The target is a protein-tyrosine-phosphatase from Pseudovibrio.

Target sequence: MVVKQRRVLFVCLGNICRSPLAEGVFRHHVKQAGLEEQIYVDSAGTANWHRGKKPDIRSIQTAQKHGIDISNQEARQLEDEDFEKFHYIVAMDSTNLANIQAKAPYLHTANVRLLLQDEQKDVPDPYYGANEGFDEVYELVRGGTYNFLQEIRDVMEPTEI

Starting minibinder sequence: SDWFDGLSEEEQFEYMEEYFKEVVPEVIEMSDEEMDEFLDENPEVHKKMAPHMANYIFEEYGAEDALKFLNVYQRRLQ

Computed backbone of the complex, before any changes:
């Protein structure tokens, strides 16, 4: 039987700091789990300010410290078709979540949620802060995306058959 | 300033694009001390625009120039 690919979209404001890092780290977790054929990941922003730009150099460097290359990503805006294309649209913070919900088509199939939903916690925006803020974002994203991958795996397991 | 905060987000980005195009060629040639002085003399740049300026530098001039500017900016956040 062909297993349907699960599609995950990480969303923040500008798609240059947090959601590119979440995409890269989650893709790394997926690769480590041997699930590259079963799980697709992308990222987007609620704003169009940075469309076409590389990730913030600070996010690129933070990812590189952990062996993750995000330098080839390109910022894009969240689109209506994402709500049908993606099974999960994952917000970095509660403001992102509200903006995603406001943009959502009347009828859609995507599961829209917060990355740190169980903790009811935001991944803070590091944009105007010192480099330490990017390290904090990495740690929250690493833990959050790892836990999220386990949640997806639990629904993918054919144990009920 | 108050006038900048009163602009829409789109207007702020348009203003910054034109401003950076004008000043960044000079900023990237500055020493660390000159960059510090630049930020002292332009407190709204320091407060509101510096990460945007770093991103502009990164896109137009590359990582080395962007990191040089960011190192100065980040020391000032202490």
């Amino acid at each position: 039987m062909v297993v349907k690919q699960r599609r995950v979209l990480f969303v923040c404001l500008g798609n240059i700091c947090r959601s590119p890092l979440a995409e890269g780290v989650f893709r790394h977790h997926v690769k480590q789990a041997g699930l590259e054929e079963q799980i697709y990941v992308d990222s987007a922003g609620t704003a169009n300010w940075h469309r076409g730009k590389k990730p913030d150099i600070r996010s690129i460097q933070t990812a590189q410290k952990h062996g993750i290359d995000i330098s080839n990503q390109e910022a894009r805006q969240l689109e209506d078709e994402d709500f049908e294309k993606f099974h999960y649209i994952v917000a970095m913070d509660s403001t992102n979540l509200a903006n995603i919900q406001a943009k959502a088509p009347y009828l859609h199939t995507a599961n829209v949620r917060l990355l740190l939903q169980d903790e009811q916690k935001d991944v803070p925006d590091p944009y105007y802060g010192a480099n330490e803020g990017f390290d904090e974002v990495y740690e929250l994203v690493r833990g959050g995306t790892y836990n999220f991958l386990q949640e997806i795996r639990d629904v993918m397991e054919p144990t009920e058959i | 300033s108050d006038w900048f905060d009163g602009l829409s987000e789109e207007e702020q980005f348009e203003y910054m694009e034109e401003y950076f195009k004008e000043v960044v060629p000079e900023v990237i040639e500055m020493s660390d001390e000159e960059m510090d002085e630049f930020l002292d003399e332009n407190p709204e740049v320091h407060k509101k625009m510096a990460p945007h300026m770093a991103n502009y530098i990164f896109e137009e001039y590359g990582a080395e120039d962007a990191l040089k500017f960011l190192n100065v900016y980040q020391r000032r956040l202490q």

All structures and binding effects described here are inferred by computation, and none has been measured.

## Mutant 1: F58Y

Binder F58, in helix 4, rests against target K54, I57 and I60. The change F58Y adds a hydroxyl to its ring. Versus the baseline, here the starting design, the mutant is predicted to bind more weakly. It cannot be placed reliably on the target, perhaps because a polar hydroxyl is costly to bury beside isoleucines. F58 stays.

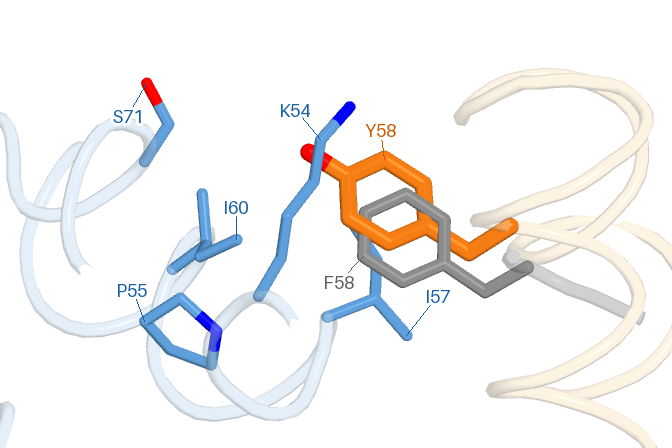
F58Y near target K54, I57 and I60, with the old side chain gray, the new one orange and target residues blue. These views use one predicted model apiece and draw its polar contacts as dashes; a bond that most other predictions lack is treated as absent in the text.

## Mutant 2: H52D

Binder H52, also in helix 4, lies against target Y127, hydrogen-bonds to it through both backbone and side chain, and bonds to Y128 as well. Predicted affinity after H52D stands above that of the baseline. Aspartate keeps the interactions with Y127 but drops the bond to Y128. A carboxylate may be the better hydrogen-bond acceptor here, though the contacts alone do not explain the gain. D52 joins the baseline.

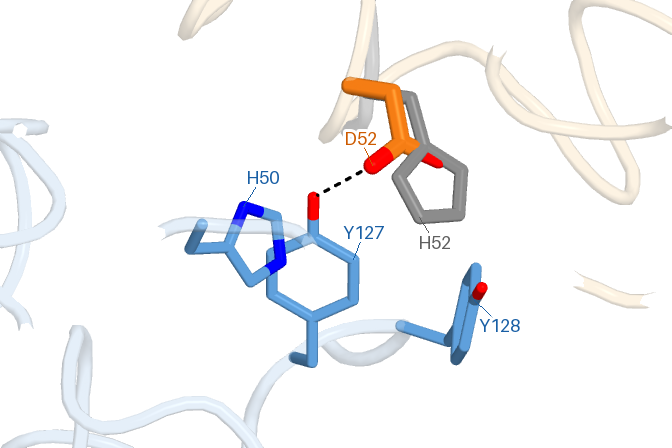
H52D with target H50, Y127 and Y128.

## Mutant 3: Y73I

From helix 5, binder Y73 hydrogen-bonds to the backbone of target Y128. Benchmarked against the baseline, the Y73I mutant ranks lower for predicted binding. Isoleucine, shorter and without a hydroxyl, makes no lasting contact, and binder Q74 and L77 both let go of target G129. The tyrosine probably helps hold this helix against the target's loop, and it is retained.

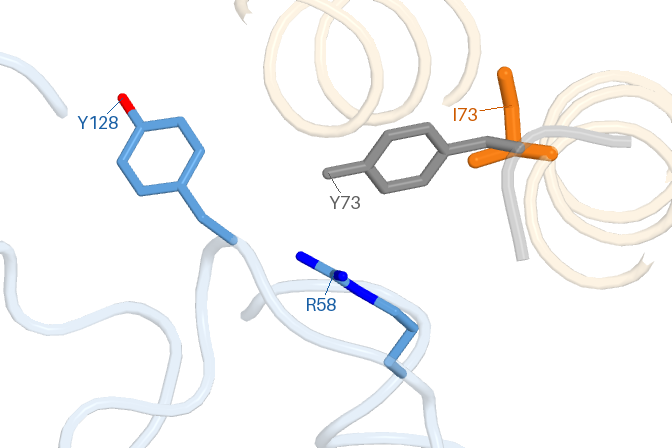
Y73I with target R58 and Y128.

## Mutant 4: N55L

The amide of binder N55, in helix 4, hydrogen-bonds to target D56 and Y127. N55L substitutes a nonpolar side chain of similar size. The mutant is expected to bind far more weakly than the baseline. No dependable bound arrangement emerges. Leucine would presumably cover these polar partners while bonding to neither, so N55 remains.

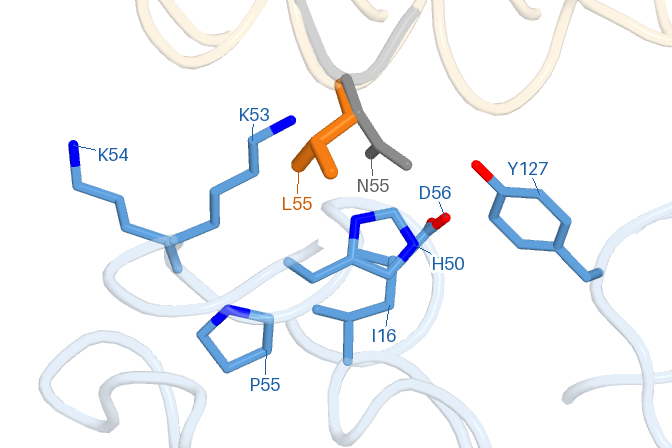
N55L, overlaid on the earlier design's pose, with target D56, Y127 and their neighbors.

## Mutant 5: L77Q

Near the end of helix 5, binder L77 sits against target G129 and A130. Computed affinity after L77Q falls below that of the baseline. Glutamine does not settle on the target, binder Y73 loses its bond to target Y128, and binder Q74 parts from target G129 and A130. A new bond from binder D52 to target Y128 does not compensate. The small glycine and alanine likely offer a surface better suited to leucine, which is kept.

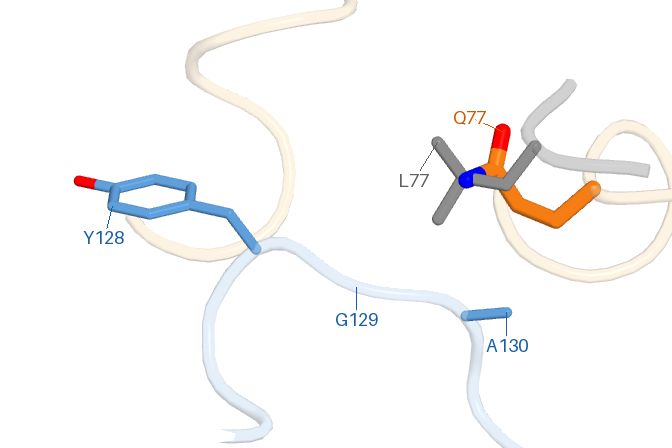
L77Q with target Y128, G129 and A130.

## Mutant 6: L77Y

L77Y puts an aromatic ring in place of the same leucine beside target G129 and A130. Against the baseline, this mutant ranks far lower for predicted binding. Tyrosine finds no stable contact, and binder Y73 and Q74 lose the same interactions as with glutamine. A larger, rigid side chain seems to fit poorly and to unsettle its neighbors. The baseline is unchanged.

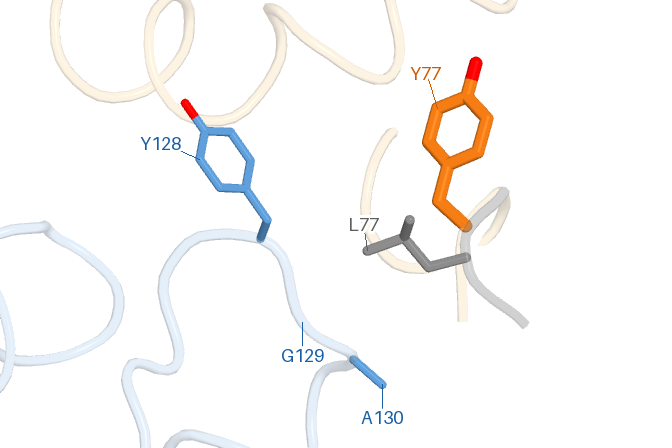
L77Y beside the target loop of Y128, G129 and A130.

## Mutant 7: N55F

N55F exchanges the binder amide that bonds to target D56 and Y127 for a phenyl ring. Next to the baseline, the mutant is predicted to bind much more weakly. As with leucine, its position on the target is uncertain. Whatever a ring might gain beside Y127 apparently cannot replace the hydrogen bonds, and the change is dropped.

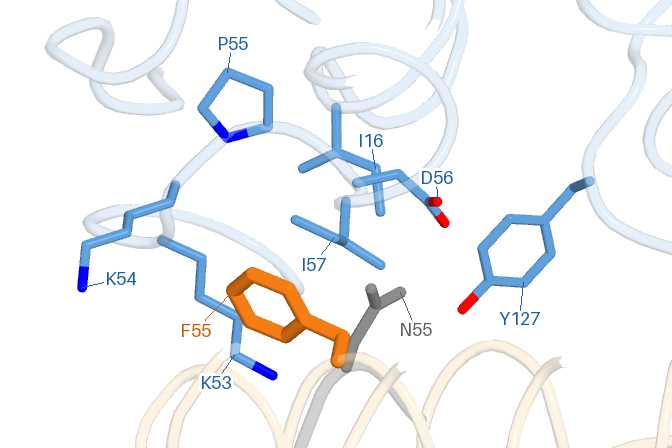
N55F, overlaid on the earlier design's pose, among target residues including I16, D56 and Y127.

## Mutant 8: E59N

Binder E59, in helix 4, lies along target K53 and K54 and hydrogen-bonds to the K54 backbone. E59N shortens the side chain and removes its charge. Modelled affinity stands above that of the baseline. Asparagine keeps the K53 contact and the backbone bond, although it no longer leans on K54.

Glutamate might seem the natural partner for lysines, but it forms no salt bridge with them in the model. A shorter amide may make the backbone bond with less flexibility to lose and no charge to strip of water. N59 is carried forward alongside D52.

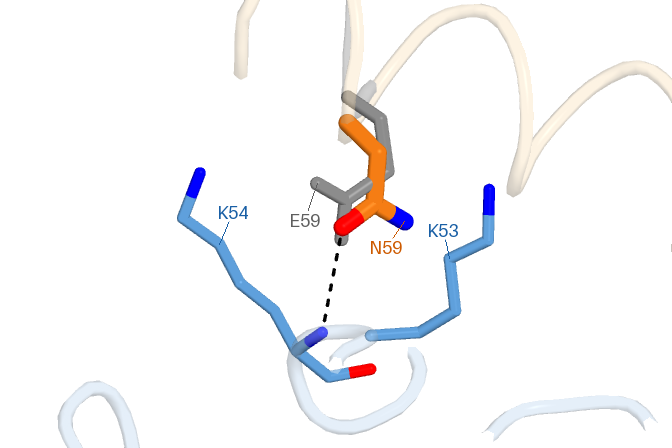
E59N with target K53 and K54.

## Mutant 9: P51L

Binder P51, in helix 4, nestles against target Y127 and Y128. Compared with the baseline, the P51L mutant ranks far lower for predicted binding. It has no well-defined placement on the target. Proline's compact ring stacks well on aromatic faces and also restrains the backbone, and leucine may forfeit either advantage. P51 stays.

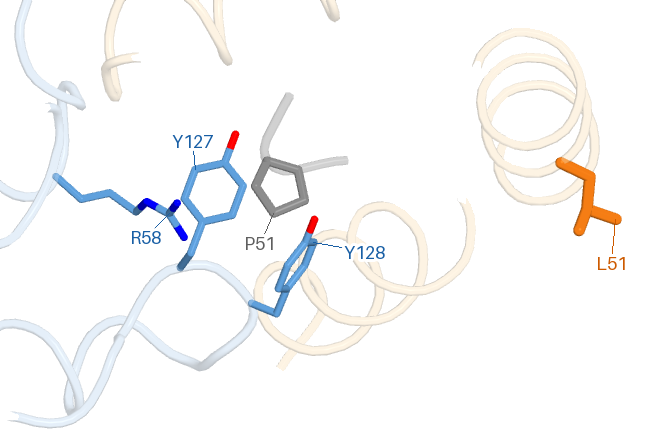
P51L, overlaid on the earlier design's pose, with target R58, Y127 and Y128.

## Mutant 10: L67A

Binder L67, in helix 5, meets I57 and Q61 on a target helix. L67A trims it to a methyl group. This mutant is expected to bind more weakly than the baseline. Alanine only grazes the two residues. Binder N55 gains contact with target D56, and binder Q74 gains a bond to target N131, but the lost nonpolar fit probably outweighs both. Leucine is retained.

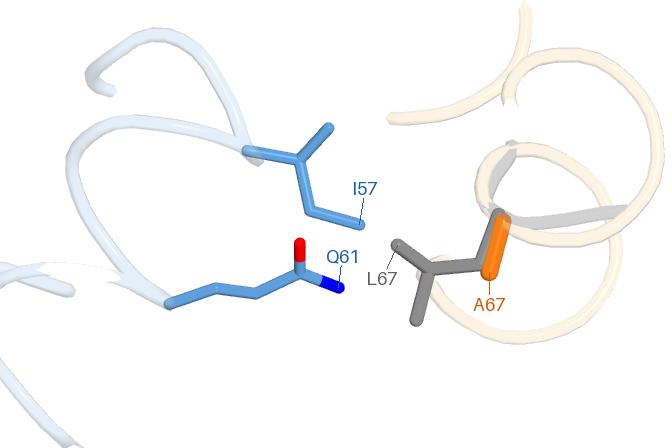
L67A with target I57 and Q61.

## Mutant 11: L77H

L77H places an imidazole where the binder's leucine covers target G129 and A130. Predicted affinity after the change is below that of the baseline. Histidine fails to hold on to the target, and binder Q74 loses its contact with target A130 and its bond to the N131 backbone. Binder D52 again picks up a bond to target Y128. All the replacements at position 77 are more polar than leucine and all disengage, suggesting a need for an aliphatic side chain. L77 remains.

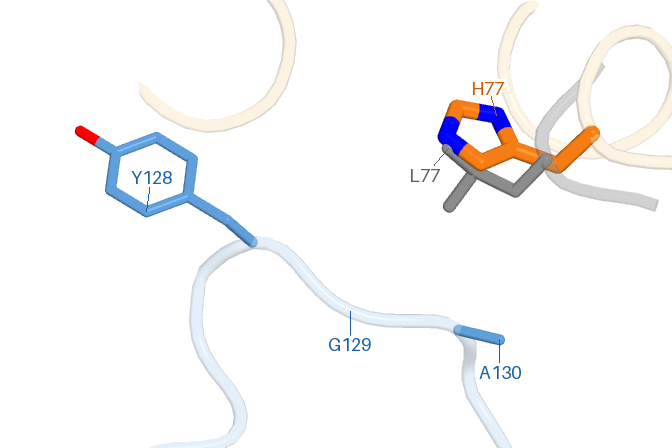
L77H with target Y128, G129 and A130.

## Mutant 12: N55D

N55D keeps the shape of the binder amide bonded to target D56 and Y127 but makes it a carboxylate. Benchmarked against the baseline, the mutant ranks lower for predicted binding. The Y127 bond survives, while the D56 bond gives way to two negative charges in close quarters. Keeping part of the polar network may explain why the penalty is smaller than for leucine or phenylalanine. Asparagine, which can donate a hydrogen bond to D56, stays.

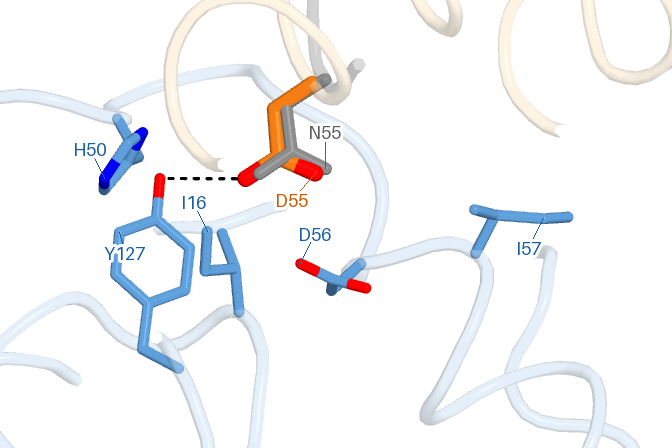
N55D with target D56 and Y127, and nearby I16, H50 and I57.

## Mutant 13: P51Y

P51Y offers target Y127 and Y128 an aromatic neighbor in place of the binder proline that rests on them. Versus the baseline, the mutant is computed to bind far more weakly. Its bound arrangement is again unreliable. Both leucine and tyrosine are bulkier than proline and lack its backbone constraint, so either crowding or a shift in the helix could be responsible. The proline is kept.

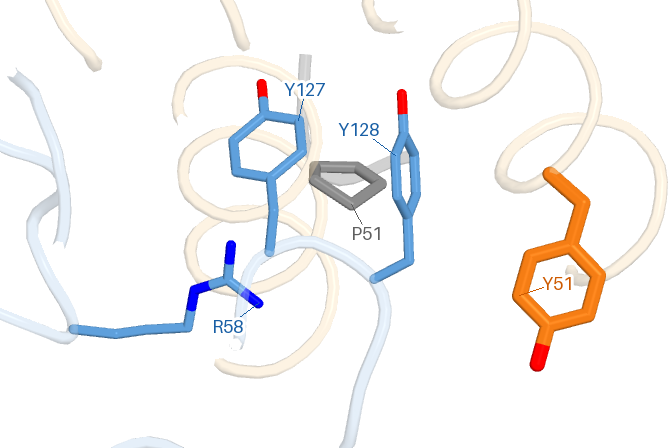
P51Y, overlaid on the earlier design's pose, with target R58, Y127 and Y128.

## Mutant 14: Q74Y

Binder Q74, in helix 5, touches target A130 and N131 and hydrogen-bonds to the N131 backbone. Expected affinity after Q74Y lies below that of the baseline. Tyrosine still touches both residues and reaches target R58, adding contact and a hydrogen bond there. However, the backbone bond disappears and binder L77 slips off target G129. A close fit to the loop seems to be worth more than the extra reach, and Q74 remains.

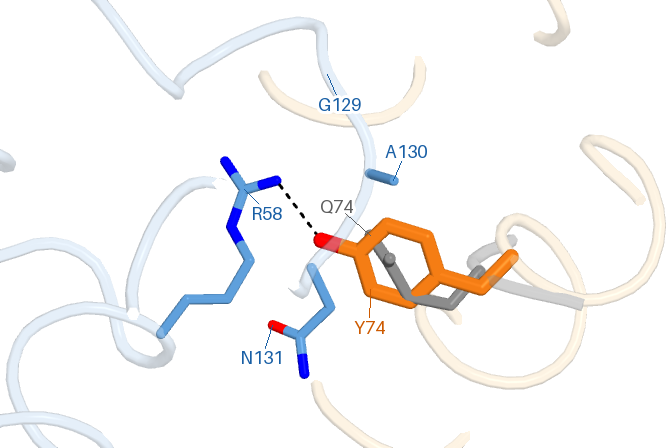
Q74Y with target R58, G129, A130 and N131.

## Mutant 15: K48Q

Binder K48, in helix 4, only brushes target Y128. Set against the baseline, the K48Q mutant ranks about equally for predicted binding. Glutamine makes the same marginal contact, so the charge at this edge of the interface appears to matter little. The change is not adopted.

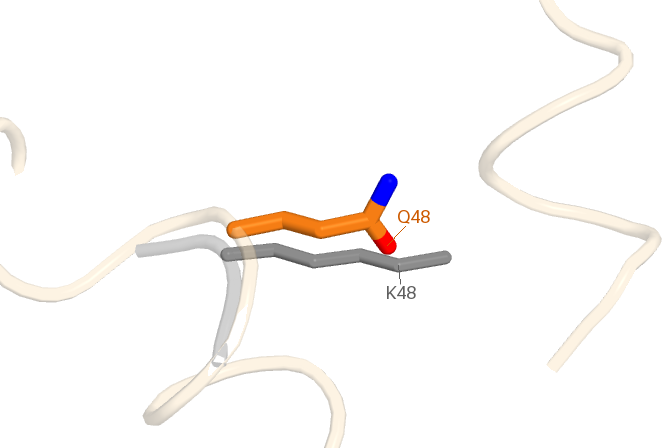
K48Q, with no target residue close enough to be drawn.

## Mutant 16: L67F

L67F enlarges the binder side chain that rests on target I57 and Q61. The mutant is predicted to bind more weakly than the baseline. Phenylalanine keeps both contacts, and binder N55 gains contact with target D56, so the contacts give no clear reason for the loss. Taken with the alanine result, this suggests a site matched to leucine's size and shape. L67 stays.

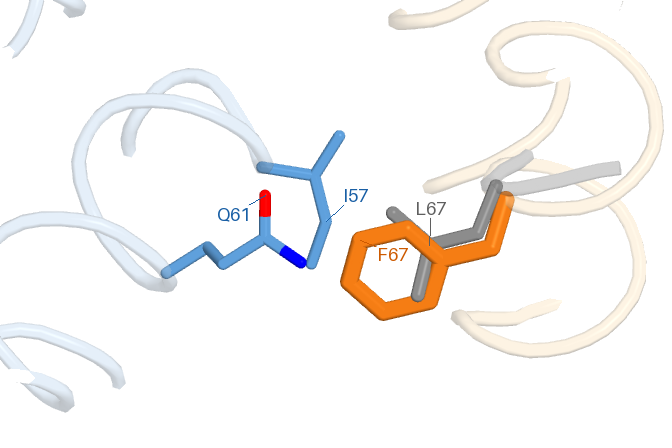
L67F with target I57 and Q61.

## Mutant 17: F13H

Binder F13, in helix 2, lies against W49 and H50 in a target loop. Computed affinity after F13H stands above that of the baseline. Histidine gives up the H50 contact but stays against W49 and forms a hydrogen bond to it. The likely advantage is a flat ring that can both lie on tryptophan and make a directed polar interaction. H13 joins D52 and N59 in the baseline.

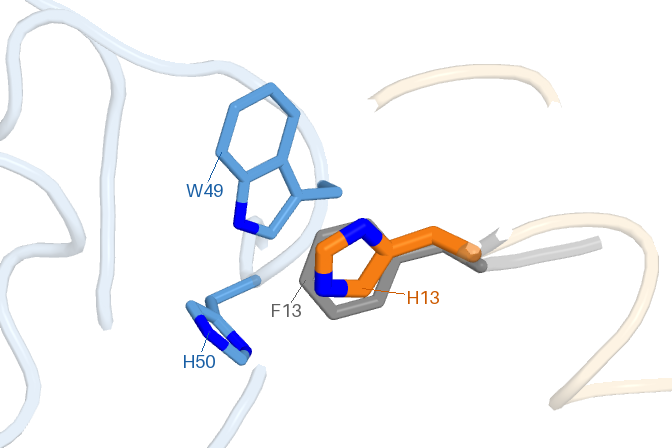
F13H with target W49 and H50.

## Mutant 18: L67F with H13

With H13 in place, binder L67 touches only target I57, and L67F is tested in this setting. Benchmarked against the new baseline, the mutant ranks lower for predicted binding. Phenylalanine reaches target Q61 as well as I57, yet the wider contact does not help. The repeated result supports the inference that shape matters here more than bulk. Leucine is retained.

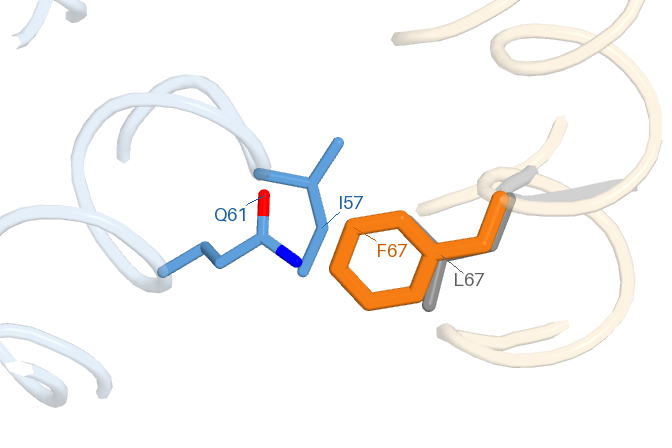
L67F with target I57 and Q61.

## Mutant 19: E37Q

Binder E37, in helix 3, has no persistent contact with the target. E37Q removes its charge. The mutant and the baseline are predicted to bind about equally. Glutamine likewise stays clear of the target, which probably explains the lack of effect. E37 is kept.

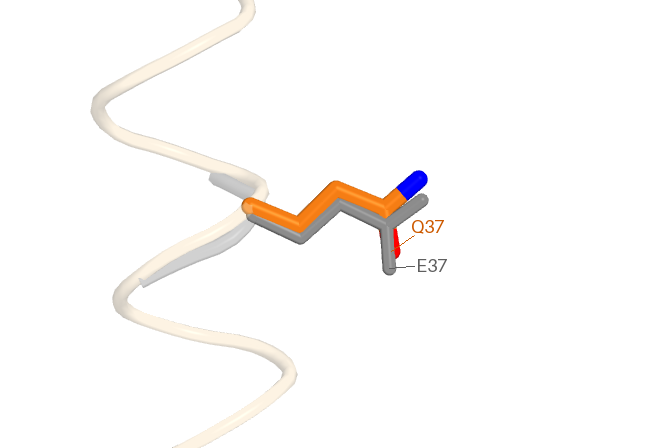
E37Q, with no target residue near enough to be shown.

## The resulting design

The best design overall carries F13H, H52D and E59N. It ranks far above the starting design for predicted binding, and its interface is modelled with confidence.

Final sequence: SDWFDGLSEEEQHEYMEEYFKEVVPEVIEMSDEEMDEFLDENPEVHKKMAPDMANYIFNEYGAEDALKFLNVYQRRLQ

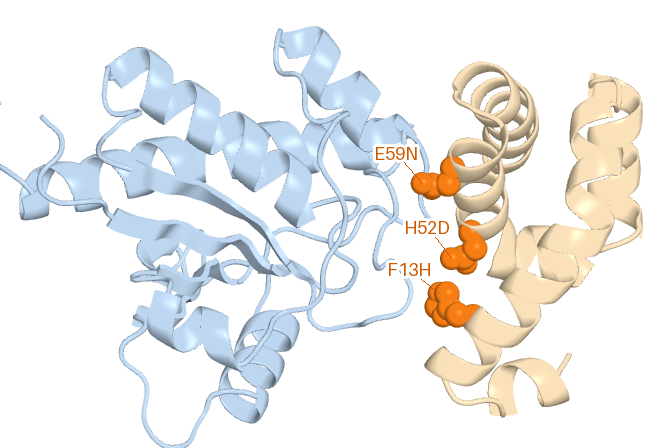
The whole final complex, with the target pale blue, the binder pale orange and the side chains that differ from the start as orange spheres.

## What this target wants from a binder

At the target's Y127 and Y128, the predictions favor a compact proline at binder position 51, with aspartate at 52 bonded to Y127. They also favor a neutral amide at 55 and tyrosine at 73, although the hydrogen bonds of these two, seen in earlier baselines, are not among the contacts of the final model. Farther along the target, glutamine at binder position 74 and leucine at 77 suit G129, A130 and N131.

Around target I57, the preferred binder side chains are nonpolar: phenylalanine at 58 and leucine at 67, with the untested L70 against target R58. Asparagine at binder position 59 suits the backbone of target K54. Histidine at 13 suits target W49, which the untested binder E9 also touches.

The largest predicted losses come from hydrophobic residues at binder position 55, bulkier residues at 51 and tyrosine at 77. The predictions also argue against a negative charge facing target D56, a hydroxyl on binder F58, polar side chains at 77, tyrosine at 74, and alanine or phenylalanine at 67. Removing the charge at binder position 37 or 48 makes little predicted difference. Overall, the predictions favor keeping the close nonpolar fits and using modestly sized polar groups for hydrogen bonds, rather than adding bulk.